A binder for this site on the bacterial protein aq_1857 must reconcile two kinds of chemistry. Aromatic rings and prolines offer nonpolar surface to cover, but close by lie arginines and acidic residues, which are costly to strip of water unless they receive a polar partner in return.

The target sequence is: MQEQAQQFIFKVTDKAVEEIKKVAQENNIENPILRIRVVPGGCSGFQYAMGFDDTVEEGDHVFEYDGVKVVIDPFSMPYVNGAELDYVVDFMGGGFTIRNPNATGSCGCGSSFSCG

The starting design, a helical minibinder of 75 residues, is: SNMSKYAREYVEILEEEAEGASPKLKELLRAYKELAEKNEKAAQKLFFDVHDVIAAGDEKAADELIEKIRALINQ

Computed backbone of the complex, before any changes:
């Protein structure tokens, strides 16, 4: 009864991939690994933390788009399953956003990265 | 001890939230820690529910979650 593997989906738009590469290059990171975590807080009861990481850990879910690895830990993964990472530019500036069918509010993921 | 690295990290978040919490809410935390050791996949799916109950101080919801957690441990 408990042997079925769960298929997880996390999408990354072309705009987001290009911006991740740009930020990685600006920080001299040749093989970028973008780590996304879901932490308590924000208007929806949780918020996203993003930053470059050096490693993939046991249990991580890995999504690769055009040489960029996005890694999501197993506790975060259920809450972002089916979500999409995008980069949006408006007159206030640019920022990463996650469109998440599991969230009820539209809180941004922030406009900054942490480099690990 | 028997927890994965990630399970321990997430349990630490709950420990911080439960500082000064009522005995019922600390009982919920202890039940969750046992779940994380014995059925990590169930713990992964329950983390935010447990966090929200501890943060709200909702002892009735805590009783309900404790019962659910105990059932998942005994499966």
């Amino acid at each position: 009864m408990q042997e079925q593997a769960q298929q997880f989906i996390f999408k990354v738009t072309d705009k987001a991939v290009e911006e991740i590469k740009k930020v990685a290059q600006e920080n001299n990171i040749e093989n970028p690994i973008l780590r996304i975590r879901v932490v308590p807080g924000g208007c929806s009861g949780f918020q996203y933390a993003m930053g470059f990481d050096d490693t993939v850990e046991e249990g991580d879910h890995v999504f690769e788009y055009d040489g960029v690895k996005v890694v999501i830990d197993p506790f975060s993964m259920p809450y972002v399953n089916g979500a999409e990472l995008d980069y949006v530019v408006d007159f206030m500036g640019g920022g990463f956003t996650i469109r998440n069918p599991n969230a009820t509010g539209s809180c941004g993921c922030g406009s900054s990265f942490s480099c690990g | 001890s028997n927890m994965s690295k990630y399970a321990r990290e997430y349990v630490e978040i709950l420990e911080e939230e439960a500082e000064g919490a009522s005995p019922k809410l600390k009982e919920l935390l202890r039940a969750y820690k046992e779940l994380a050791e014995k059925n990590e996949k169930a713990a992964q799916k329950l983390f935010f529910d447990v966090h929200d109950v501890i943060a709200a101080g909702d002892e009735k919801a805590a009783d309900e979650l404790i019962e659910k957690i105990r059932a998942l441990i005994n499966q």

All structures and effects on binding described here come from computational prediction, not from laboratory measurement.

The binder meets the target through helices 1 and 3. Helix 1 mainly faces the target's R35 and R37, on a strand, and loop residues E57, D60 and D73 to F75. Helix 3 lies across a more nonpolar surface formed by the target's V38 to P40, F46, P74, F75 and Y79. Each variant is made from, and compared with, the best design so far, called the baseline.

## Variant 1: Y6L, Y10F and L46D

In helix 1, the binder's Y6 hydrogen-bonds to target R35 and D60 and packs among E57, D60 and D73 to F75. Binder Y10 bonds to target D73 and S76 and rests on R37, D73 and F75, while L46, in helix 3, only grazes target Y79. According to the model, substituting all three likely diminishes binding severely. No reliable complex emerges. Losing both tyrosine hydroxyls is a plausible cause, though the substitutions cannot be separated.

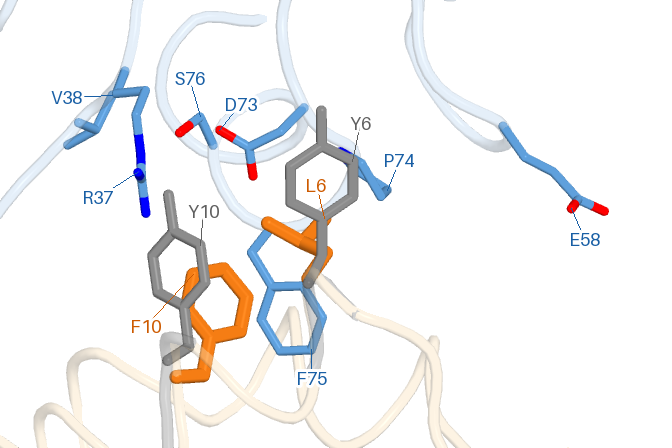
Y6L and Y10F overlaid on the baseline pose near target R37, E58 and D73 to S76, with old side chains gray, new ones orange and target residues blue. Only one of the repeated predictions is pictured each time, with dashes for its possible hydrogen bonds; the text goes by what most predictions agree on, which may be fewer bonds.

## Variant 2: A7G, Y10L and E40R

The binder's A7 (helix 1) and E40 (helix 3) both lean on target F75, as does the hydrogen-bonding Y10. This variant should bind much less tightly than the baseline. Its placement is uncertain, perhaps because every substitution disturbs the cradle around F75: glycine offers less surface, leucine lacks the ring and hydroxyl, and arginine reverses a charge.

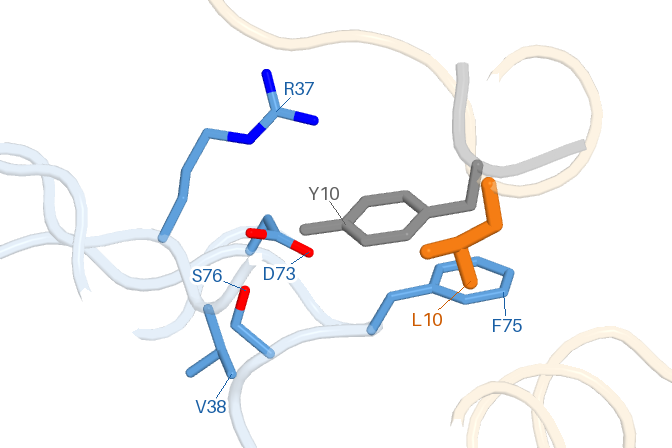
Y10L overlaid on the baseline pose, with target R37, V38, D73, F75 and S76.

## Variant 3: F48M

From helix 3, the binder's F48 reaches target V38, V39, P40, F46 and Y79. The predicted effect of F48M is strongly detrimental, and the model cannot settle on a bound arrangement. Methionine is also nonpolar, so this patch probably needs the breadth and rigidity of a ring as well as hydrophobicity.

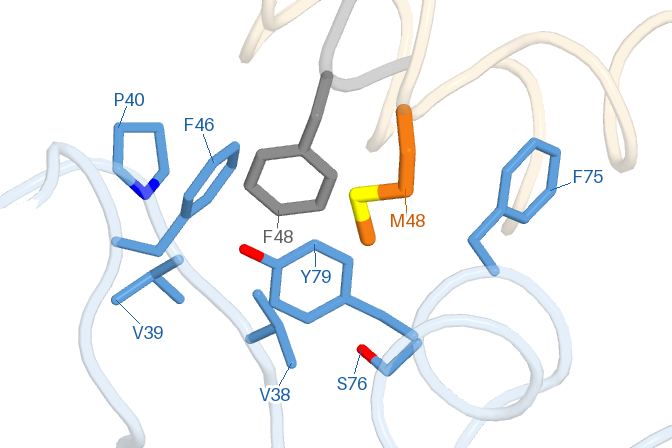
F48M amid target V38 to P40, F46, F75, S76 and Y79.

## Variant 4: H51Y

One turn along helix 3, the binder's H51 rests against target P40. With tyrosine swapped in, the design is predicted to be a stronger binder, and it becomes the baseline. Y51 touches the same proline. Electron-rich aromatic rings stack well on proline, and tyrosine may cover it better than the smaller, more polar histidine.

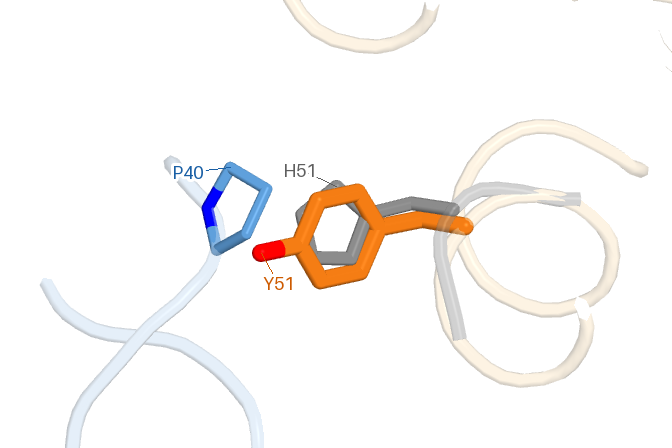
H51Y beside target P40.

## Variant 5: E40M

The binder's E40 lies against the ring of target F75. Applied to this baseline, E40M is predicted to be highly detrimental, leaving no dependable pose. Methionine would seem a natural neighbour for phenylalanine, and the known contact does not explain the loss.

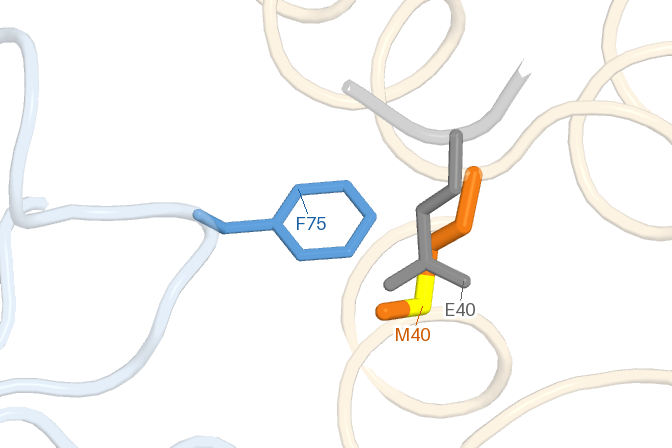
E40M beside target F75.

## Variant 6: A43G, Q44R and D49P

In binder helix 3, Q44 packs against target P74 and F75, while A43 brushes F75 and D49 brushes Y79. The model suggests that these substitutions greatly diminish binding, and it finds no convincing complex. Glycine loosens a helix and proline interrupts its backbone hydrogen bonds, so damage to helix 3 may contribute, as may the longer, charged arginine.

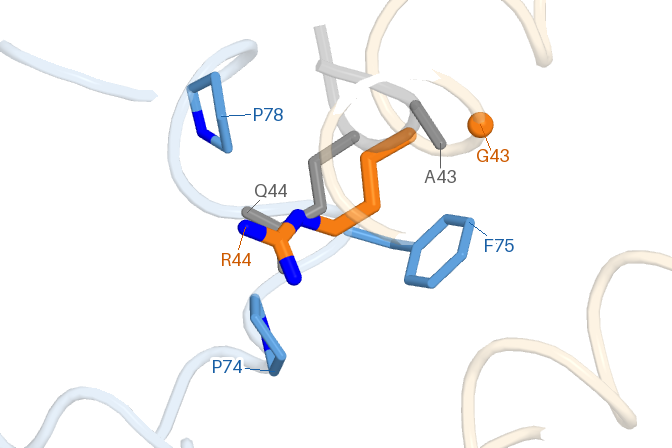
Q44R and A43G near target P74, F75 and P78.

## Variant 7: K5R, E9Y and E40Q

In helix 1, binder K5 and E9 form salt bridges with target E57 and R37 respectively; binder E40 touches target F75. The variant should bind far more weakly than the baseline. It has no trustworthy pose. Tyrosine cannot replace the ion pair with R37, and glutamine removes another negative charge, but neither can be singled out.

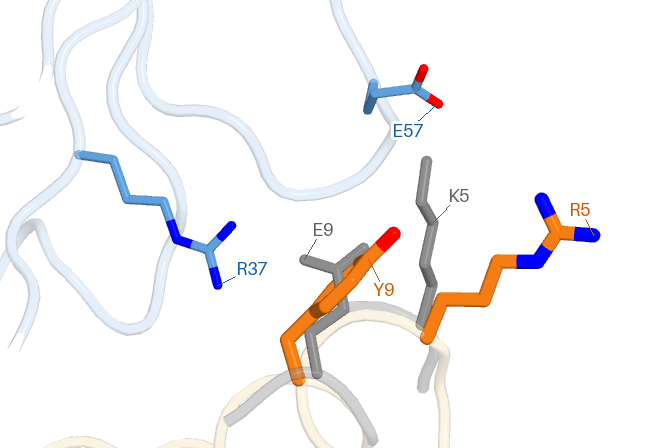
K5R and E9Y overlaid on the baseline pose, with target R37 and E57.

## Variant 8: Q44V

The binder's Q44 lies along target P74 and F75. The computed effect of Q44V is sharply unfavorable, with the binder no longer placed reliably. Valine is short, branches next to the backbone and suits helices less well, so it may fail to reproduce glutamine's fit against this loop.

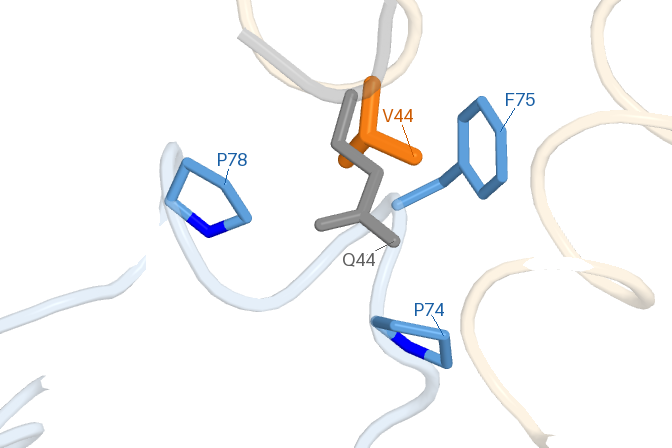
Q44V near target P74, F75 and P78.

## Variant 9: F47H

The binder's F47, in helix 3, packs against target P40. Swapping in histidine gives a much weaker predicted binder, without a well-defined complex. As at position 51, histidine fares worse than a six-membered aromatic ring, suggesting that this surface prefers a larger, less polar partner.

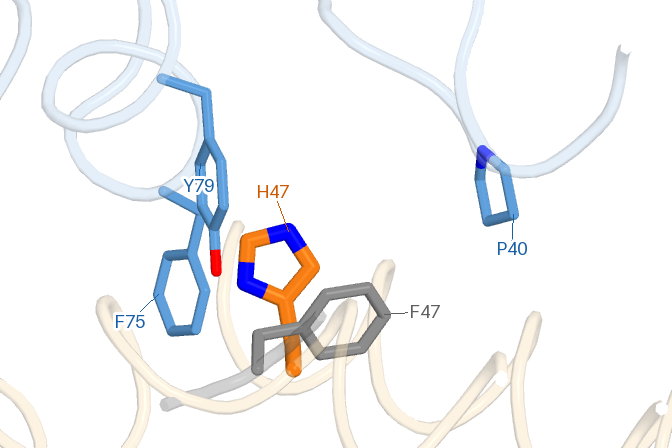
F47H with target P40, F75 and Y79.

## Variant 10: K5R

Here the binder's K5, which pairs with target E57, is substituted alone. K5R is predicted to be detrimental to binding. R5 keeps the salt bridge, but binder Y10 loses its packing on target R37 and its hydrogen bond to D73. The bulkier guanidinium group may shift helix 1, preserving the local ion pair at the expense of contacts farther along.

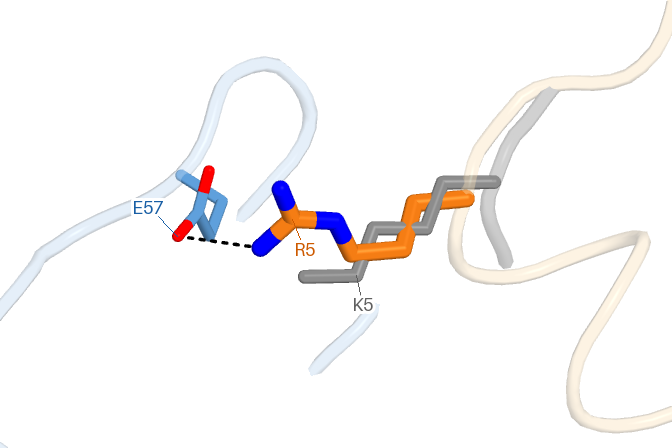
K5R beside target E57.

## Variant 11: K45E

The binder's K45, in helix 3, is linked to target Y79 by a backbone hydrogen bond. From what the model says, K45E likely enhances binding, and it is carried forward. The same bond persists with glutamate, so the contacts do not account for the gain. A more favorable local charge balance is one possibility.

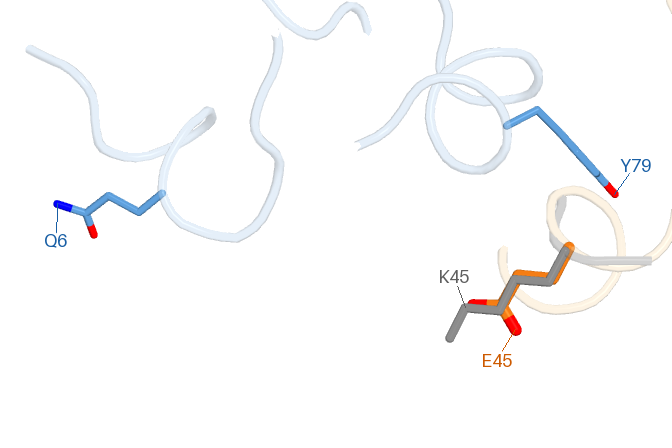
K45E with target Q6 and Y79.

## Variant 12: E45R

The binder's new E45, with its backbone bond to target Y79, now becomes arginine. This variant should bind less tightly than the baseline. The bond again survives. Since glutamate outperforms both lysine and arginine, charge is a likelier explanation than that shared contact.

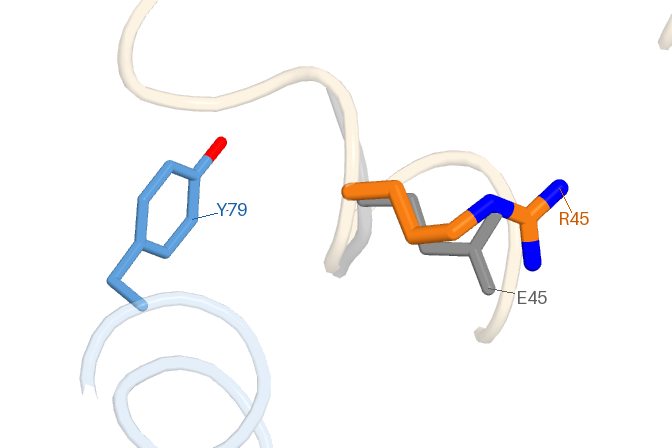
E45R beside target Y79.

## Variant 13: Y10Q, I13A and Q44R

In this baseline, binder Y10 hydrogen-bonds to target R37, D73 and S76 and packs on D73 and F75. Binder I13, also in helix 1, touches target P40, and Q44 touches P74 and F75. The predicted effect of the three substitutions is severely detrimental, and no clear pose remains. Glutamine can hydrogen-bond but lacks tyrosine's ring, alanine withdraws nonpolar surface, and arginine adds bulk and charge; any could contribute.

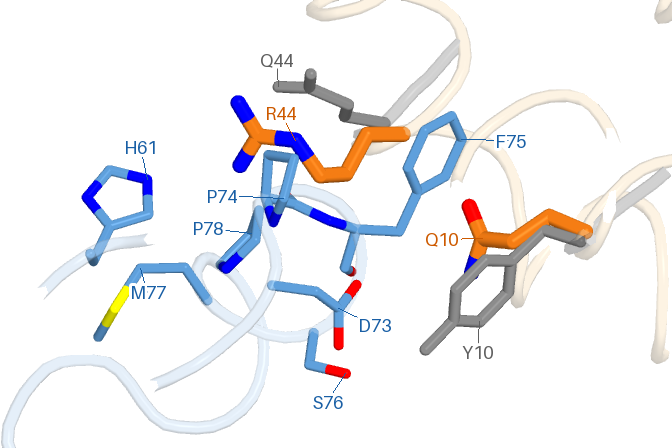
Y10Q and Q44R overlaid on the baseline pose, with target H61 and D73 to P78.

## Variant 14: D52K

The binder's D52, in helix 3, has no consistent contact with the target. Swap in lysine and the model yields a stronger binder, which becomes the baseline. K52 packs against target F46. Its long hydrocarbon stem can probably reach a ring that aspartate cannot, and its positive charge may also suit the aromatic face.

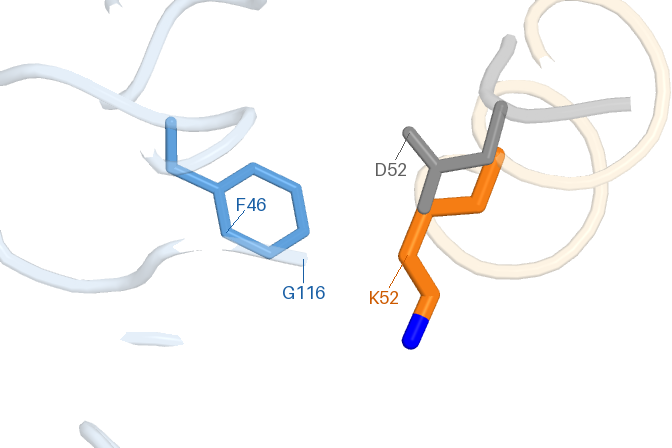
D52K with target F46 and G116.

## Variant 15: E40M

Binder E40 still touches target F75, and E40M is now applied to a baseline that has acquired E45 and K52. It is again predicted to be very detrimental. This time a pose is obtained, with M40 against F75. Keeping that contact is evidently insufficient, which suggests that glutamate's charge matters, although no specific partner for it is apparent.

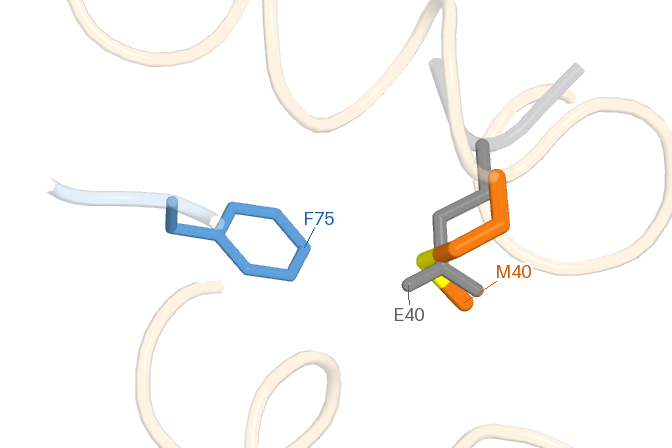
E40M in the updated baseline, beside target F75.

## Variant 16: Q44Y

Tyrosine replaces binder Q44, the neighbour of target P74 and F75. The model indicates that Q44Y likely diminishes binding greatly, and it cannot position the binder with confidence. With both a smaller and a larger side chain disfavored, this position appears to need glutamine's slender shape, its amide, or both.

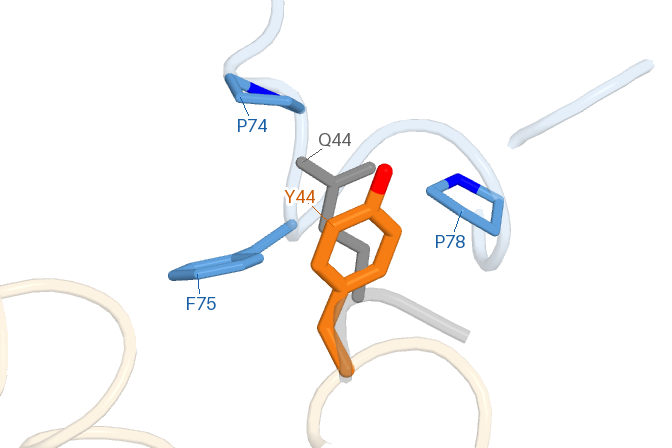
Q44Y near target P74, F75 and P78.

## Variant 17: K38R, E40M and L72I

Binder K38 (helix 2) and L72 (helix 4) make no lasting target contact, whereas E40 adjoins target F75. The variant should bind much less tightly than the baseline. R38 and I72 stay out of contact, M40 touches F75, and binder F48 gains packing on target V39. E40M is the likeliest cause, since it produces a large predicted loss on its own.

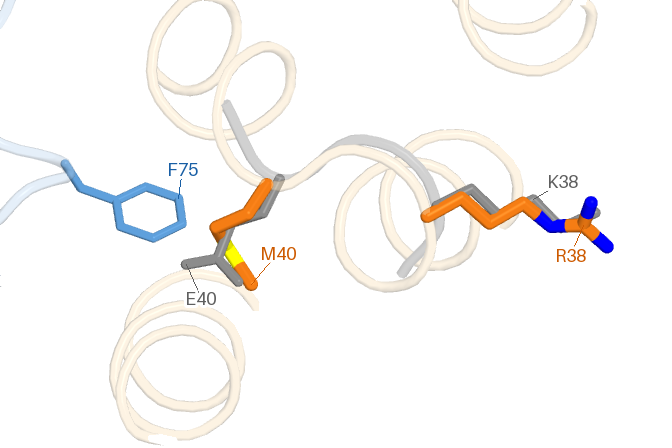
E40M and K38R, with target F75.

## Variant 18: E12A, A31V and K38R

None of the binder's E12 (helix 1), A31 or K38 (both helix 2) touches the target consistently. The computed effect of substituting them together is favorable, and all three are kept. The new residues also make no steady contact, yet binder F48 gains packing on target S76, and Y51 on target F46. A subtle repacking of the helices may seat helix 3 better, but no single substitution can be credited.

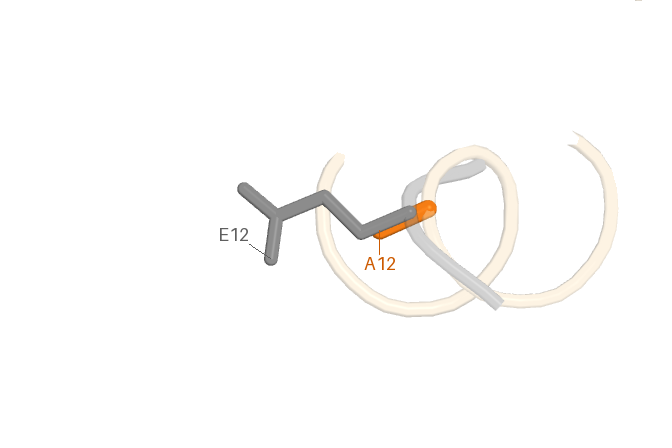
E12A, with no target residue near enough to be drawn.

## What the target asks of a binder

Variant 18 is the best design overall, with a confidently modelled interface and much stronger predicted binding than the starting design. It carries E12A, A31V, K38R, K45E, H51Y and D52K.

Its sequence is: SNMSKYAREYVAILEEEAEGASPKLKELLRVYKELAERNEKAAQELFFDVYKVIAAGDEKAADELIEKIRALINQ

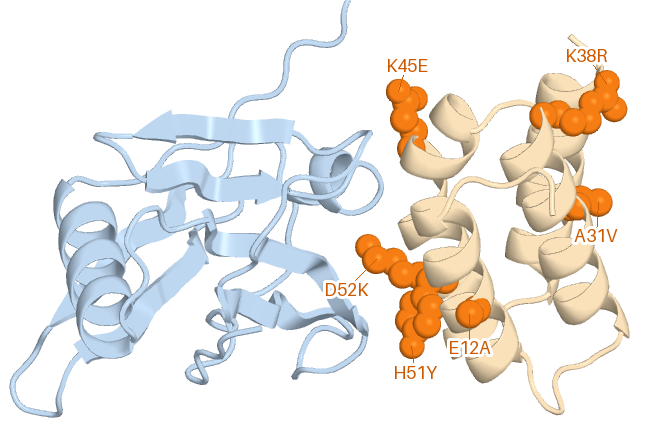
The final complex, with the target pale blue, the binder pale orange and side chains that differ from the start as orange spheres.

On helix 1, the predictions favor lysine over arginine at position 5, opposite target E57. They also favor retaining Y6 and Y10, whose rings pack around target D73 and F75 while they hydrogen-bond to R35 and D60, and to R37, D73 and S76, respectively. Binder A7 and I13 add nonpolar contact with target F75 and P40. Apart from K5, these residues were changed only in combinations, so their individual importance is less certain.

On helix 3, the predictions favor large aromatic rings: F47, which now rests on target F75; F48, against target V38, F46, S76 and Y79; and Y51, over target P40 and F46. A long lysine at 52 extends the coverage of target F46. Glutamate is preferred to a basic residue at 45, even though the backbone bond to target Y79 is absent from the final model.

The predictions disfavor histidine or methionine in place of the phenylalanines, and the combinations that put glycine or proline into the contact helices. They also warn against assuming that a nonpolar target residue needs a nonpolar partner: beside target P74 and F75, the binder's polar E40 and Q44 fare better than every replacement tried.